A tyrosine sits among the arginines and lysines of one helix in the target, a DUF1018 domain-containing protein from Victivallales. Beside it lie a second basic helix and a loop of four consecutive acidic residues. The starting design, a 72-residue minibinder, laid two helices across this surface.

Target sequence: MSLAAIHIAKKELTLTDAEYRAILREVAGVDSAKHLDAAGDRAVMARLYALLDERRGAAPKRVKTPTERKIWRLWLGDEDDPGLRSYLPQPERTVAYLLGFVRRASGNQKIQEADDLAGLTRKQAYHTIEALKSRLEQERKSIAQEVPF

Starting binder sequence: SLEEEKNALDEIMEELDEMRMILARMARKSSGEEAEELREIIKILRKMDKEADKMWKEVMKRLIKEEDEEEQ

Computed backbone of the complex, before any changes:
Amino acid sequence: MSLAAIHIAKKELTLTDAEYRAILREVAGVDSAKHLDAAGDRAVMARLYALLDERRGAAPKRVKTPTERKIWRLWLGDEDDPGLRSYLPQPERTVAYLLGFVRRASGNQKIQEADDLAGLTRKQAYHTIEALKSRLEQERKSIAQEVPF
Amino acid sequence: SLEEEKNALDEIMEELDEMRMILARMARKSSGEEAEELREIIKILRKMDKEADKMWKEVMKRLIKEEDEEEQ
Repeated sequence: MSLAAIHIAKKELTLTDAEYRAILREVAGVDSAKHLDAAGDRAVMARLYALLDERRGAAPKRVKTPTERKIWRLWLGDEDDPGLRSYLPQPERTVAYLLGFVRRASGNQKIQEADDLAGLTRKQAYHTIEALKSRLEQERKSIAQEVPF
Repeated sequence: SLEEEKNALDEIMEELDEMRMILARMARKSSGEEAEELREIIKILRKMDKEADKMWKEVMKRLIKEEDEEEQ
């Protein structure tokens, strides 16, 4: 339950009541975690986990390969173009959707979480990237056809 | 070598992306003729990125073909 997670994080951070209430007011505009809506709950948890990372010392992040960066770029988009994620209905804008796409495009069923993308062979990565490009182009054509020019 | 070509293309495309990011930020902070000029440069960089991607695709196909032949 998110209330339990917030309470655990507050305790681990050893926040005073004043500090904790300041976070609640600043992030969600409430005096008590019981009054958080879903958006406020996510925002408060994000702030608390950021503070925990600072106190614990963040574990080293794994350096992504150029192939992984290409896959993420096609999914998320870049400065000029929306990624595939932006063309999907809201419930499908998830990492799980991307990983399912990668499994189908690569044939590699071992891809179950984001870090597994590093295990794609060159051939598997090529097919995944080209499938993403093709699907993204198809989505862009569909939008262009809906707006007459 | 094909591997060196692939690495160089990866680097070129990442550098083009960084340049587009910088120029896009500059264009958002400017207006009128200056902003338009920056957007024209961004269009040139997009064209260069598309050409690099075409080369990347050809190099990748050759690398995969070599790997397939070695497995036979």

Every structure and binding outcome here was computed, and none was measured. The binder's first helix ran past the target's R122, P66, R69 and R73 to the acidic loop, D78 to D81. Its second helix ran from that loop over the tyrosine, Y126, to R122 and K123. Mutations are always in the binder, and their contact partners belong to the target. Each variant was compared with the reference, the best design up to that point.

The first variant combined D10P, E14K and R20K. D10 had rested on P66, E14 had paired with R69, and R20 with D78 and D80. Predicted affinity declined sharply, and the binder could no longer be placed with confidence. Proline disrupts helices, and lysine at 14 would face a like charge, so either could have been responsible.

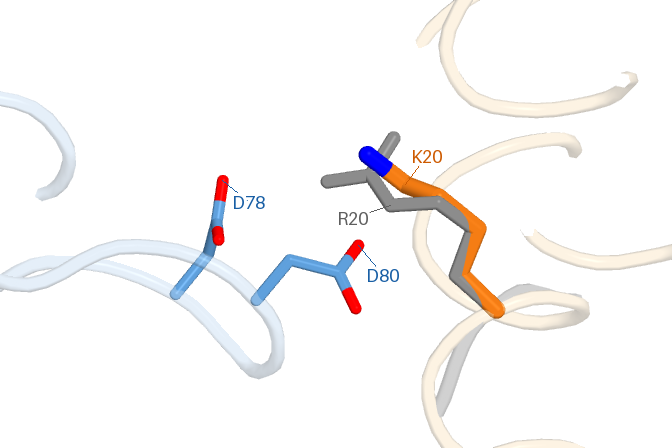
R20K overlaid on the earlier pose near D78 and D80, with the old side chain gray, the new one orange and target residues blue. These views use one predicted model apiece and draw its polar contacts as dashes; a bond that most other predictions lack is treated as absent in the text.

Next came L63Y and D68W, replacing a leucine that lay against R122 and an aspartate that formed a salt bridge with K123. With these in place, modelled binding fell steeply. The tyrosine still met R122, but the tryptophan found no stable partner, and the binder's I64 lost touch with R122. Giving up a charge pair for unused bulk probably hurt.

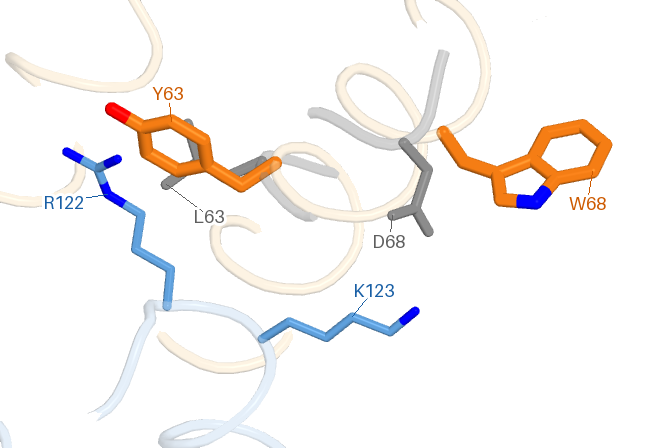
L63Y and D68W beside the target's R122 and K123.

D17Q, R46Y and L63Q were tried together. D17 had paired with R73 while sitting close to the like-charged D78, R46 had bridged D80 and D81, and L63 had leaned on R122. Relative to the reference, this variant was predicted to bind better, and all three mutations were carried forward. Q17 hydrogen-bonded to R73, Q63 did the same to R122, and Y46 lay against D81. Elsewhere, the binder's E14 gained a salt bridge to R73 and its R28 one to D80, while its R20 let go of D78. Relieving repulsion at 17 and adding a hydrogen bond at 63 are both plausible contributions.

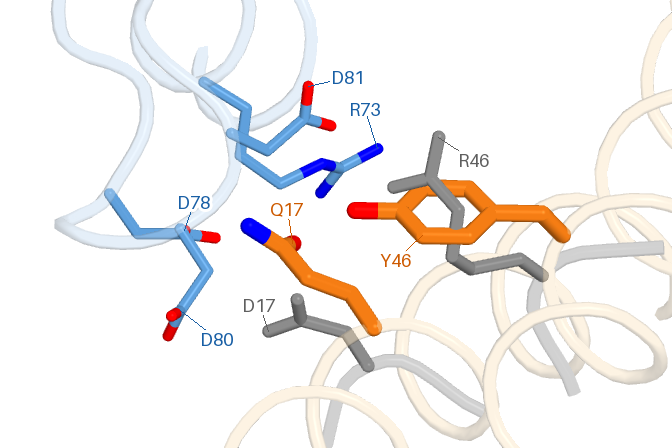
D17Q and R46Y with the target's R73, D78, D80 and D81.

E3S, I64F and E67P altered two glutamates paired with R122 and an isoleucine nestled among R122, K123 and Y126. Computed affinity dropped a long way, and no reliable pose emerged. R122 would have lost both acidic partners, with a proline and a bulky ring adding possible strain nearby.

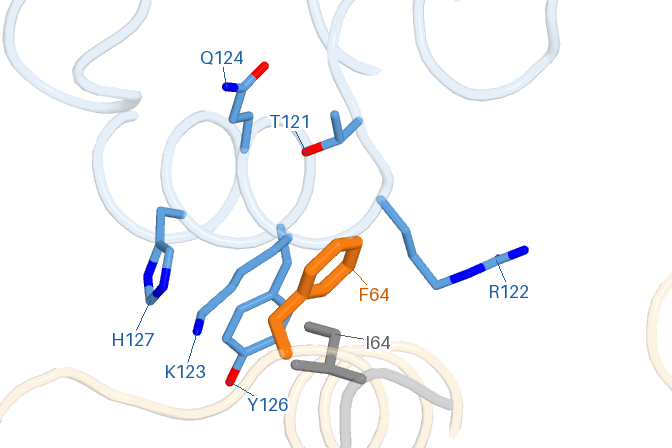
I64F overlaid on the earlier pose among the target's R122, K123, Y126 and neighbours.

In the variant with Y46I, W56Y and Q63Y, the outgoing residues had touched D81, the K70, Y126 and I129 cluster, and R122, respectively. Predicted binding fell heavily, leaving the binder's placement uncertain. A tyrosine may not span the surface that the larger indole covered, although the other two mutations cloud that reading.

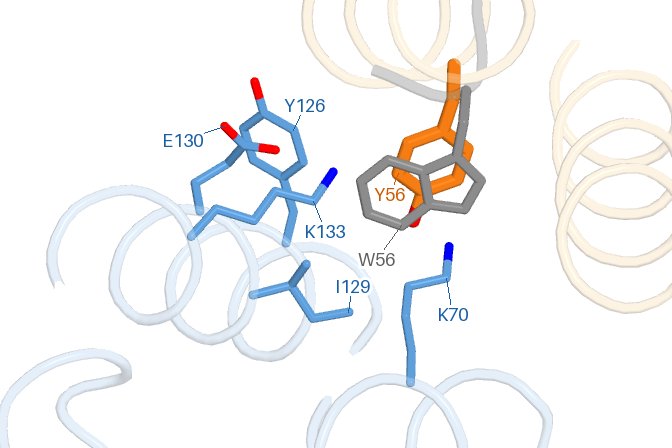
W56Y with the target's K70, Y126, I129, E130 and K133.

E3Y, R28K and K57R changed three salt-bridging residues: E3 had paired with R122, R28 with E79 and D80, and K57 with E130 while lying along Y126. This variant was expected to bind worse than the reference. Y3 touched R122 without a charge pair, K28 reached only E79, and R57 held E130 but left Y126. Even the swaps that conserved charge shed contacts, which may explain part of the decline.

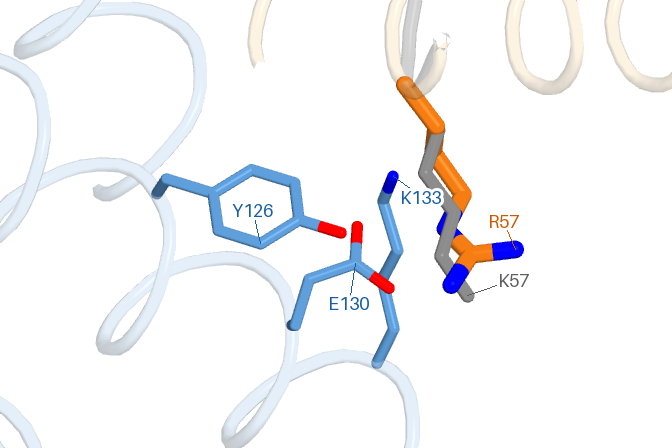
K57R near the target's Y126, E130 and K133.

K6R and R28Y replaced a lysine close to the like-charged R122 and the arginine bridging E79 and D80. Modelled affinity declined markedly. R6 remained near R122, while Y28 settled against the target's M45 and Y49. The binder's R20 picked up D78 and D80, but that apparently did not make up for the lost bridges at 28.

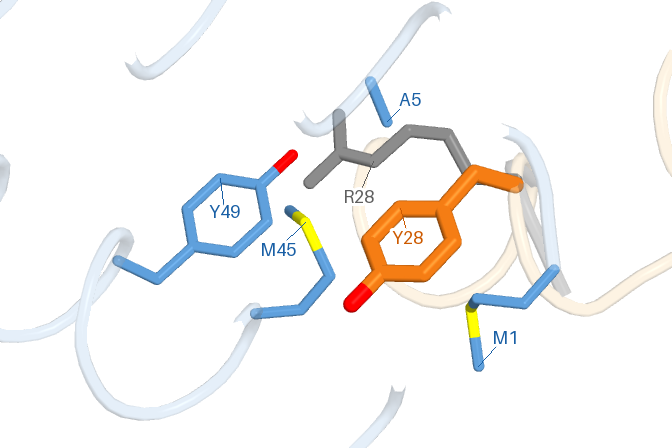
R28Y near the target's M1, A5, M45 and Y49, with the old binder overlaid on the new pose.

R20K was then paired with E67F. In this reference R20 only grazed D81, whereas E67 lay against R122 and formed a salt bridge with it. With both in place, predicted binding fell drastically and no convincing pose remained. Losing the charge at 67 is the more obvious suspect, though it was not tested alone.

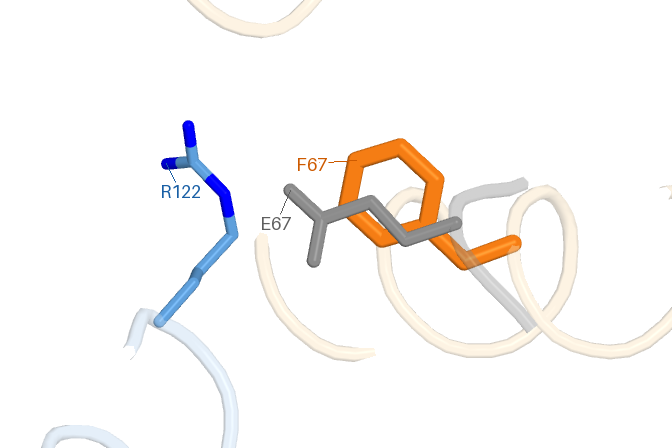
E67F overlaid on the earlier pose beside the target's R122.

R28M, M60Q and I64E took away the arginine at E79 and D80, along with two nonpolar side chains that covered R122 and Y126. The variant was predicted to bind far worse than the reference and had no dependable pose. Polar groups probably suit the tyrosine ring and the arginine's aliphatic stem poorly, and methionine cannot pair with the acidic loop.

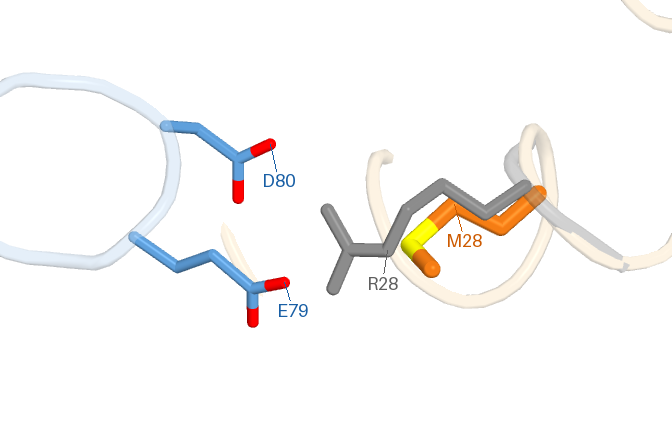
R28M overlaid on the earlier pose near the target's E79 and D80.

E3D and K57Y shortened an acid paired with R122 and replaced the lysine that met Y126 and E130. Computed affinity declined steeply. D3 kept its salt bridge, and Y57 lay on Y126 and hydrogen-bonded to E130, but the whole binder shifted. New salt bridges formed elsewhere, while the binder's E14 and Q17 both lost R73. The shift may have cost more than the new pairs returned.

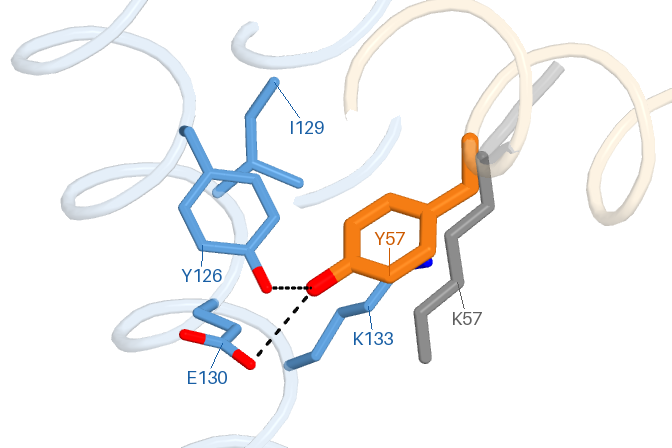
K57Y with the target's Y126, I129, E130 and K133, the old binder overlaid on the new pose.

Q17I and D68E replaced the glutamine hydrogen-bonded to R73 and the aspartate paired with K123. With these in place, predicted binding rose, and both joined the reference. I17 rested against R73 without a hydrogen bond, E68 kept the bridge to K123, and the binder's R20 regained D78. Isoleucine may suit the arginine's nonpolar stem, while glutamate reaches farther and favors a helix more than aspartate does. Their shares could not be separated.

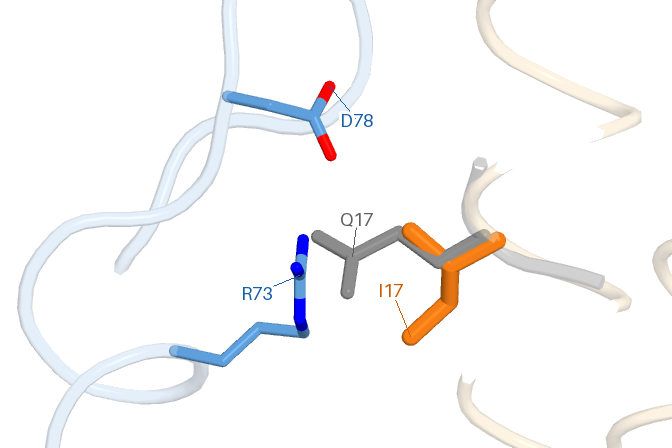
Q17I beside the target's R73 and D78.

R20G, Q63F and E67I removed the salt bridge to D78 and two polar contacts with R122. Relative to the new reference, this variant was expected to bind much worse, and it could not be positioned reliably. Nonpolar replacements offer nothing to the charged tip of R122, and glycine may also have loosened the first helix.

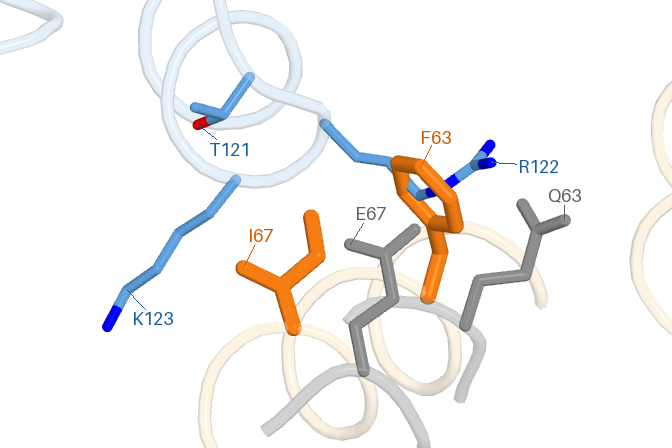
E67I and Q63F overlaid on the earlier pose near the target's T121, R122 and K123.

R20Q and M60L changed the partner of D78 and the methionine lying across R122 and Y126. Modelled affinity dropped sharply, with no trustworthy pose. Glutamine lacks the charge that the loop seems to favor, and branched leucine may fit less well than flexible methionine.

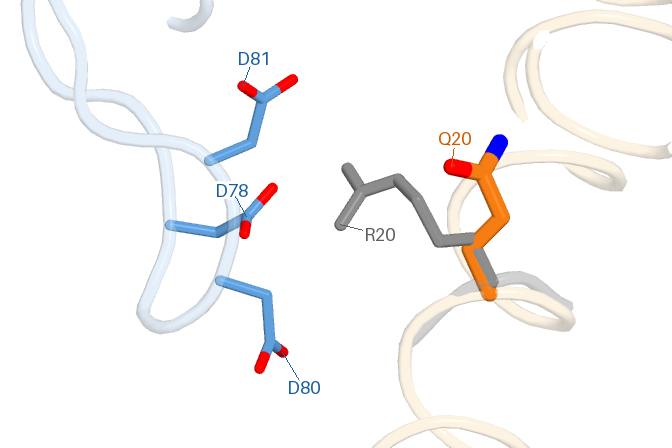
R20Q overlaid on the earlier pose by the target's D78, D80 and D81.

K6V came with two reversions, Y46R and Q63L. K6 had sat near R122, Y46 had only brushed D80 and D81, and Q63 had hydrogen-bonded to R122. Predicted binding fell. V6 made no lasting contact, R46 paired with D81, and L63 touched R122 without the hydrogen bond. The binder's R20 gained bridges to the loop, while its R28 lost D80 and its M21 lost D78. The result is consistent with a useful glutamine at 63, and added salt bridges again failed to guarantee a gain.

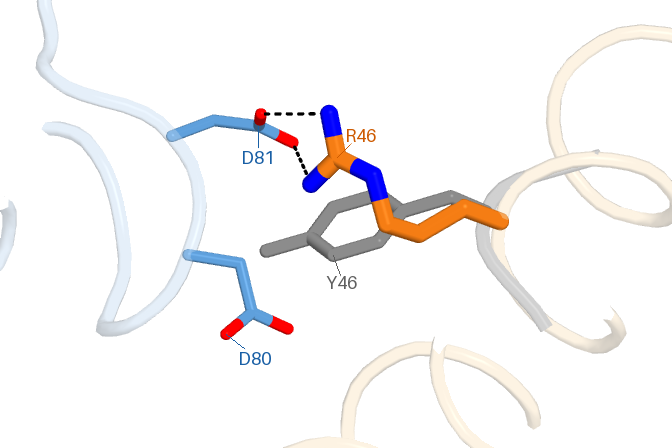
Y46R near the target's D80 and D81, with the old binder overlaid on the new pose.

R28K, I64L and E67K altered the arginine bridging E79 and D80, the isoleucine among R122, K123 and Y126, and a glutamate paired with R122. This variant was predicted to bind far worse than the reference, and its position was unresolved. Turning attraction to R122 into repulsion is the simplest explanation.

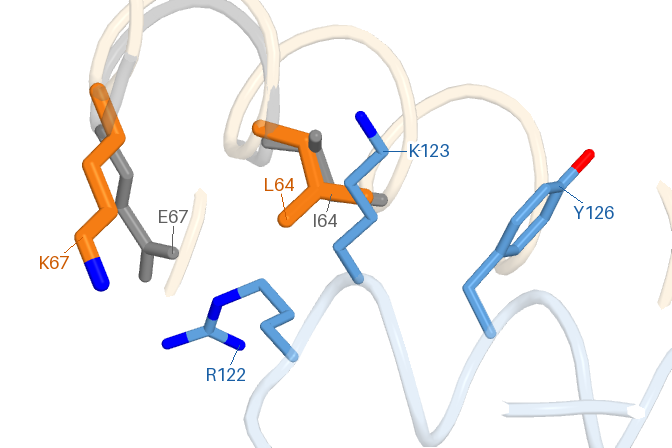
I64L and E67K overlaid on the earlier pose with the target's R122, K123 and Y126.

M13F and M21A replaced two methionines, the first skimming K70 and the second resting on D78. Computed affinity declined. F13 still hardly reached K70, A21 made no persistent contact, and the binder's R28 lost D80, although its Y46 gained contacts with D78 and D80. The long side chain at 21 may help seat the first helix against the loop.

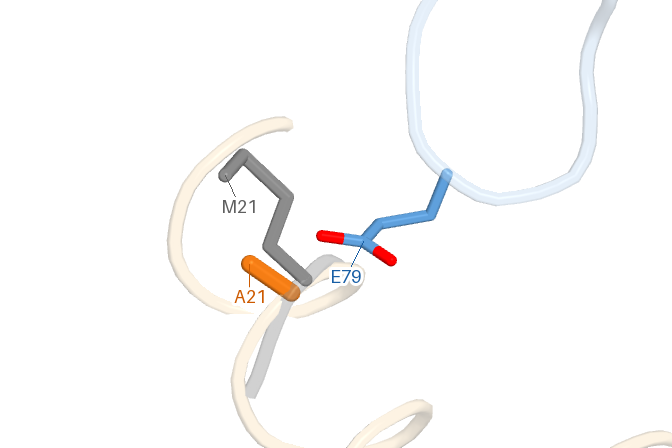
M21A near the target's E79, with the old binder overlaid on the new pose.

I17L, K61I and Q63E changed residues that lay against R73, Y126 and R122, respectively. With these in place, predicted binding fell a long way, and no credible pose was found. The contacts do not readily explain this, since leucine is a mild swap and glutamate might have paired with R122.

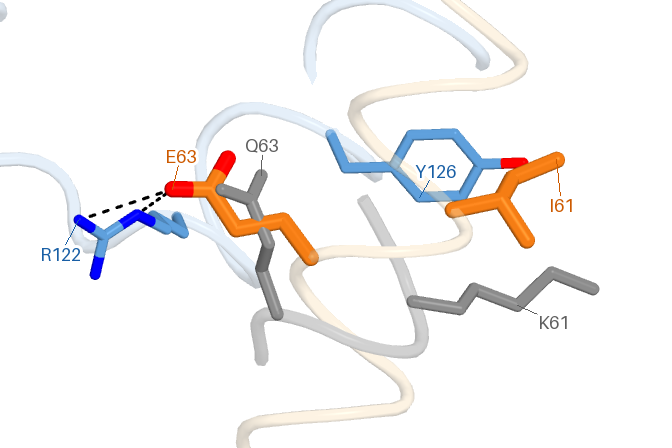
Q63E and K61I with the target's R122 and Y126.

I64V and E67R trimmed the isoleucine touching R122, K123 and Y126 and reversed the charge of the glutamate paired with R122. The variant was expected to bind much worse than the reference and lacked a well-defined pose. Two arginines would now face each other, probably with looser packing alongside.

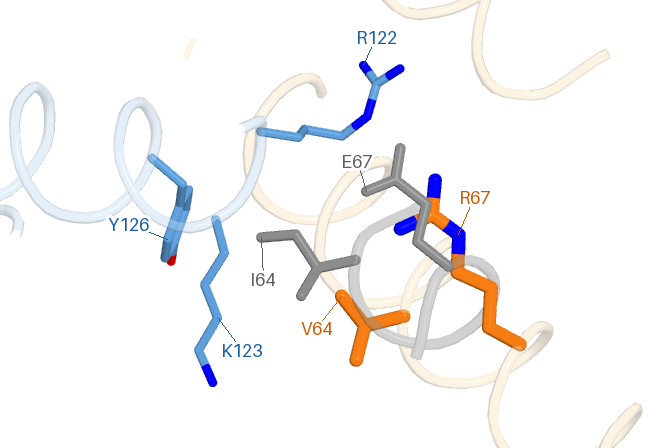
I64V and E67R overlaid on the earlier pose near the target's R122, K123 and Y126.

M13N, R20N and E67A replaced a marginal contact with K70 and the salt bridges to D78 and R122. Modelled affinity declined steeply, and the binder's placement was again uncertain. Removing charge pairs at both ends of the site probably left too little to orient it.

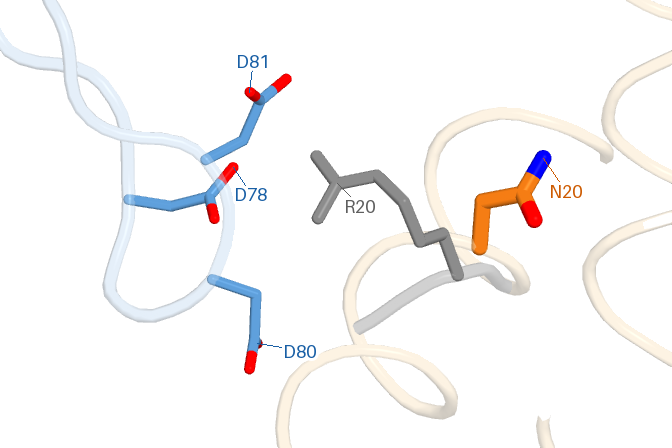
R20N overlaid on the earlier pose by the target's D78, D80 and D81.

The best design overall was the Q17I and D68E variant, which differed from the start by D17I, R46Y, L63Q and D68E. It had a confidently modelled interface and was predicted to bind better than the starting design.

Final binder sequence: SLEEEKNALDEIMEELIEMRMILARMARKSSGEEAEELREIIKILYKMDKEADKMWKEVMKRQIKEEEEEEQ

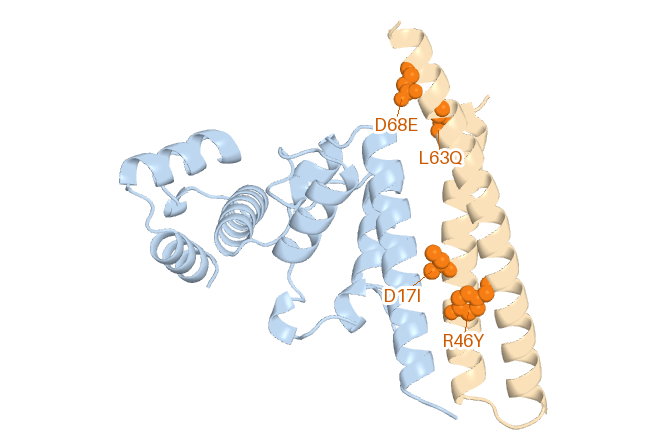
The final complex, with the target pale blue, the binder pale orange and side chains that differ from the start as orange spheres.

Against this target, the predictions favor a nonpolar core surrounded by matched charges, with the caveat that no mutation was tested alone. The binder's W56, M60 and I64 cover the target's Y126, aided by the stems of the binder's K57 and K61, and every variant that altered one of these five fared worse. The target's R122 and K123 are best met by acids at binder positions 3, 67 and 68 and a glutamine at 63. The acidic loop favors arginines at 20 and 28 and a methionine at 21, while the target's R73 is well served by an uncharged residue at 17, isoleucine in the best design. The binder's E14, D53 and K57 complete the rim by pairing with the target's R69, K133 and E130.

The predictions argue against prolines within the helices, aromatics at 63, and neutral or positive residues at 67. They also discourage seemingly safe swaps such as lysine for arginine at the loop, or leucine and valine in the core, and trading an established contact for extra salt bridges elsewhere.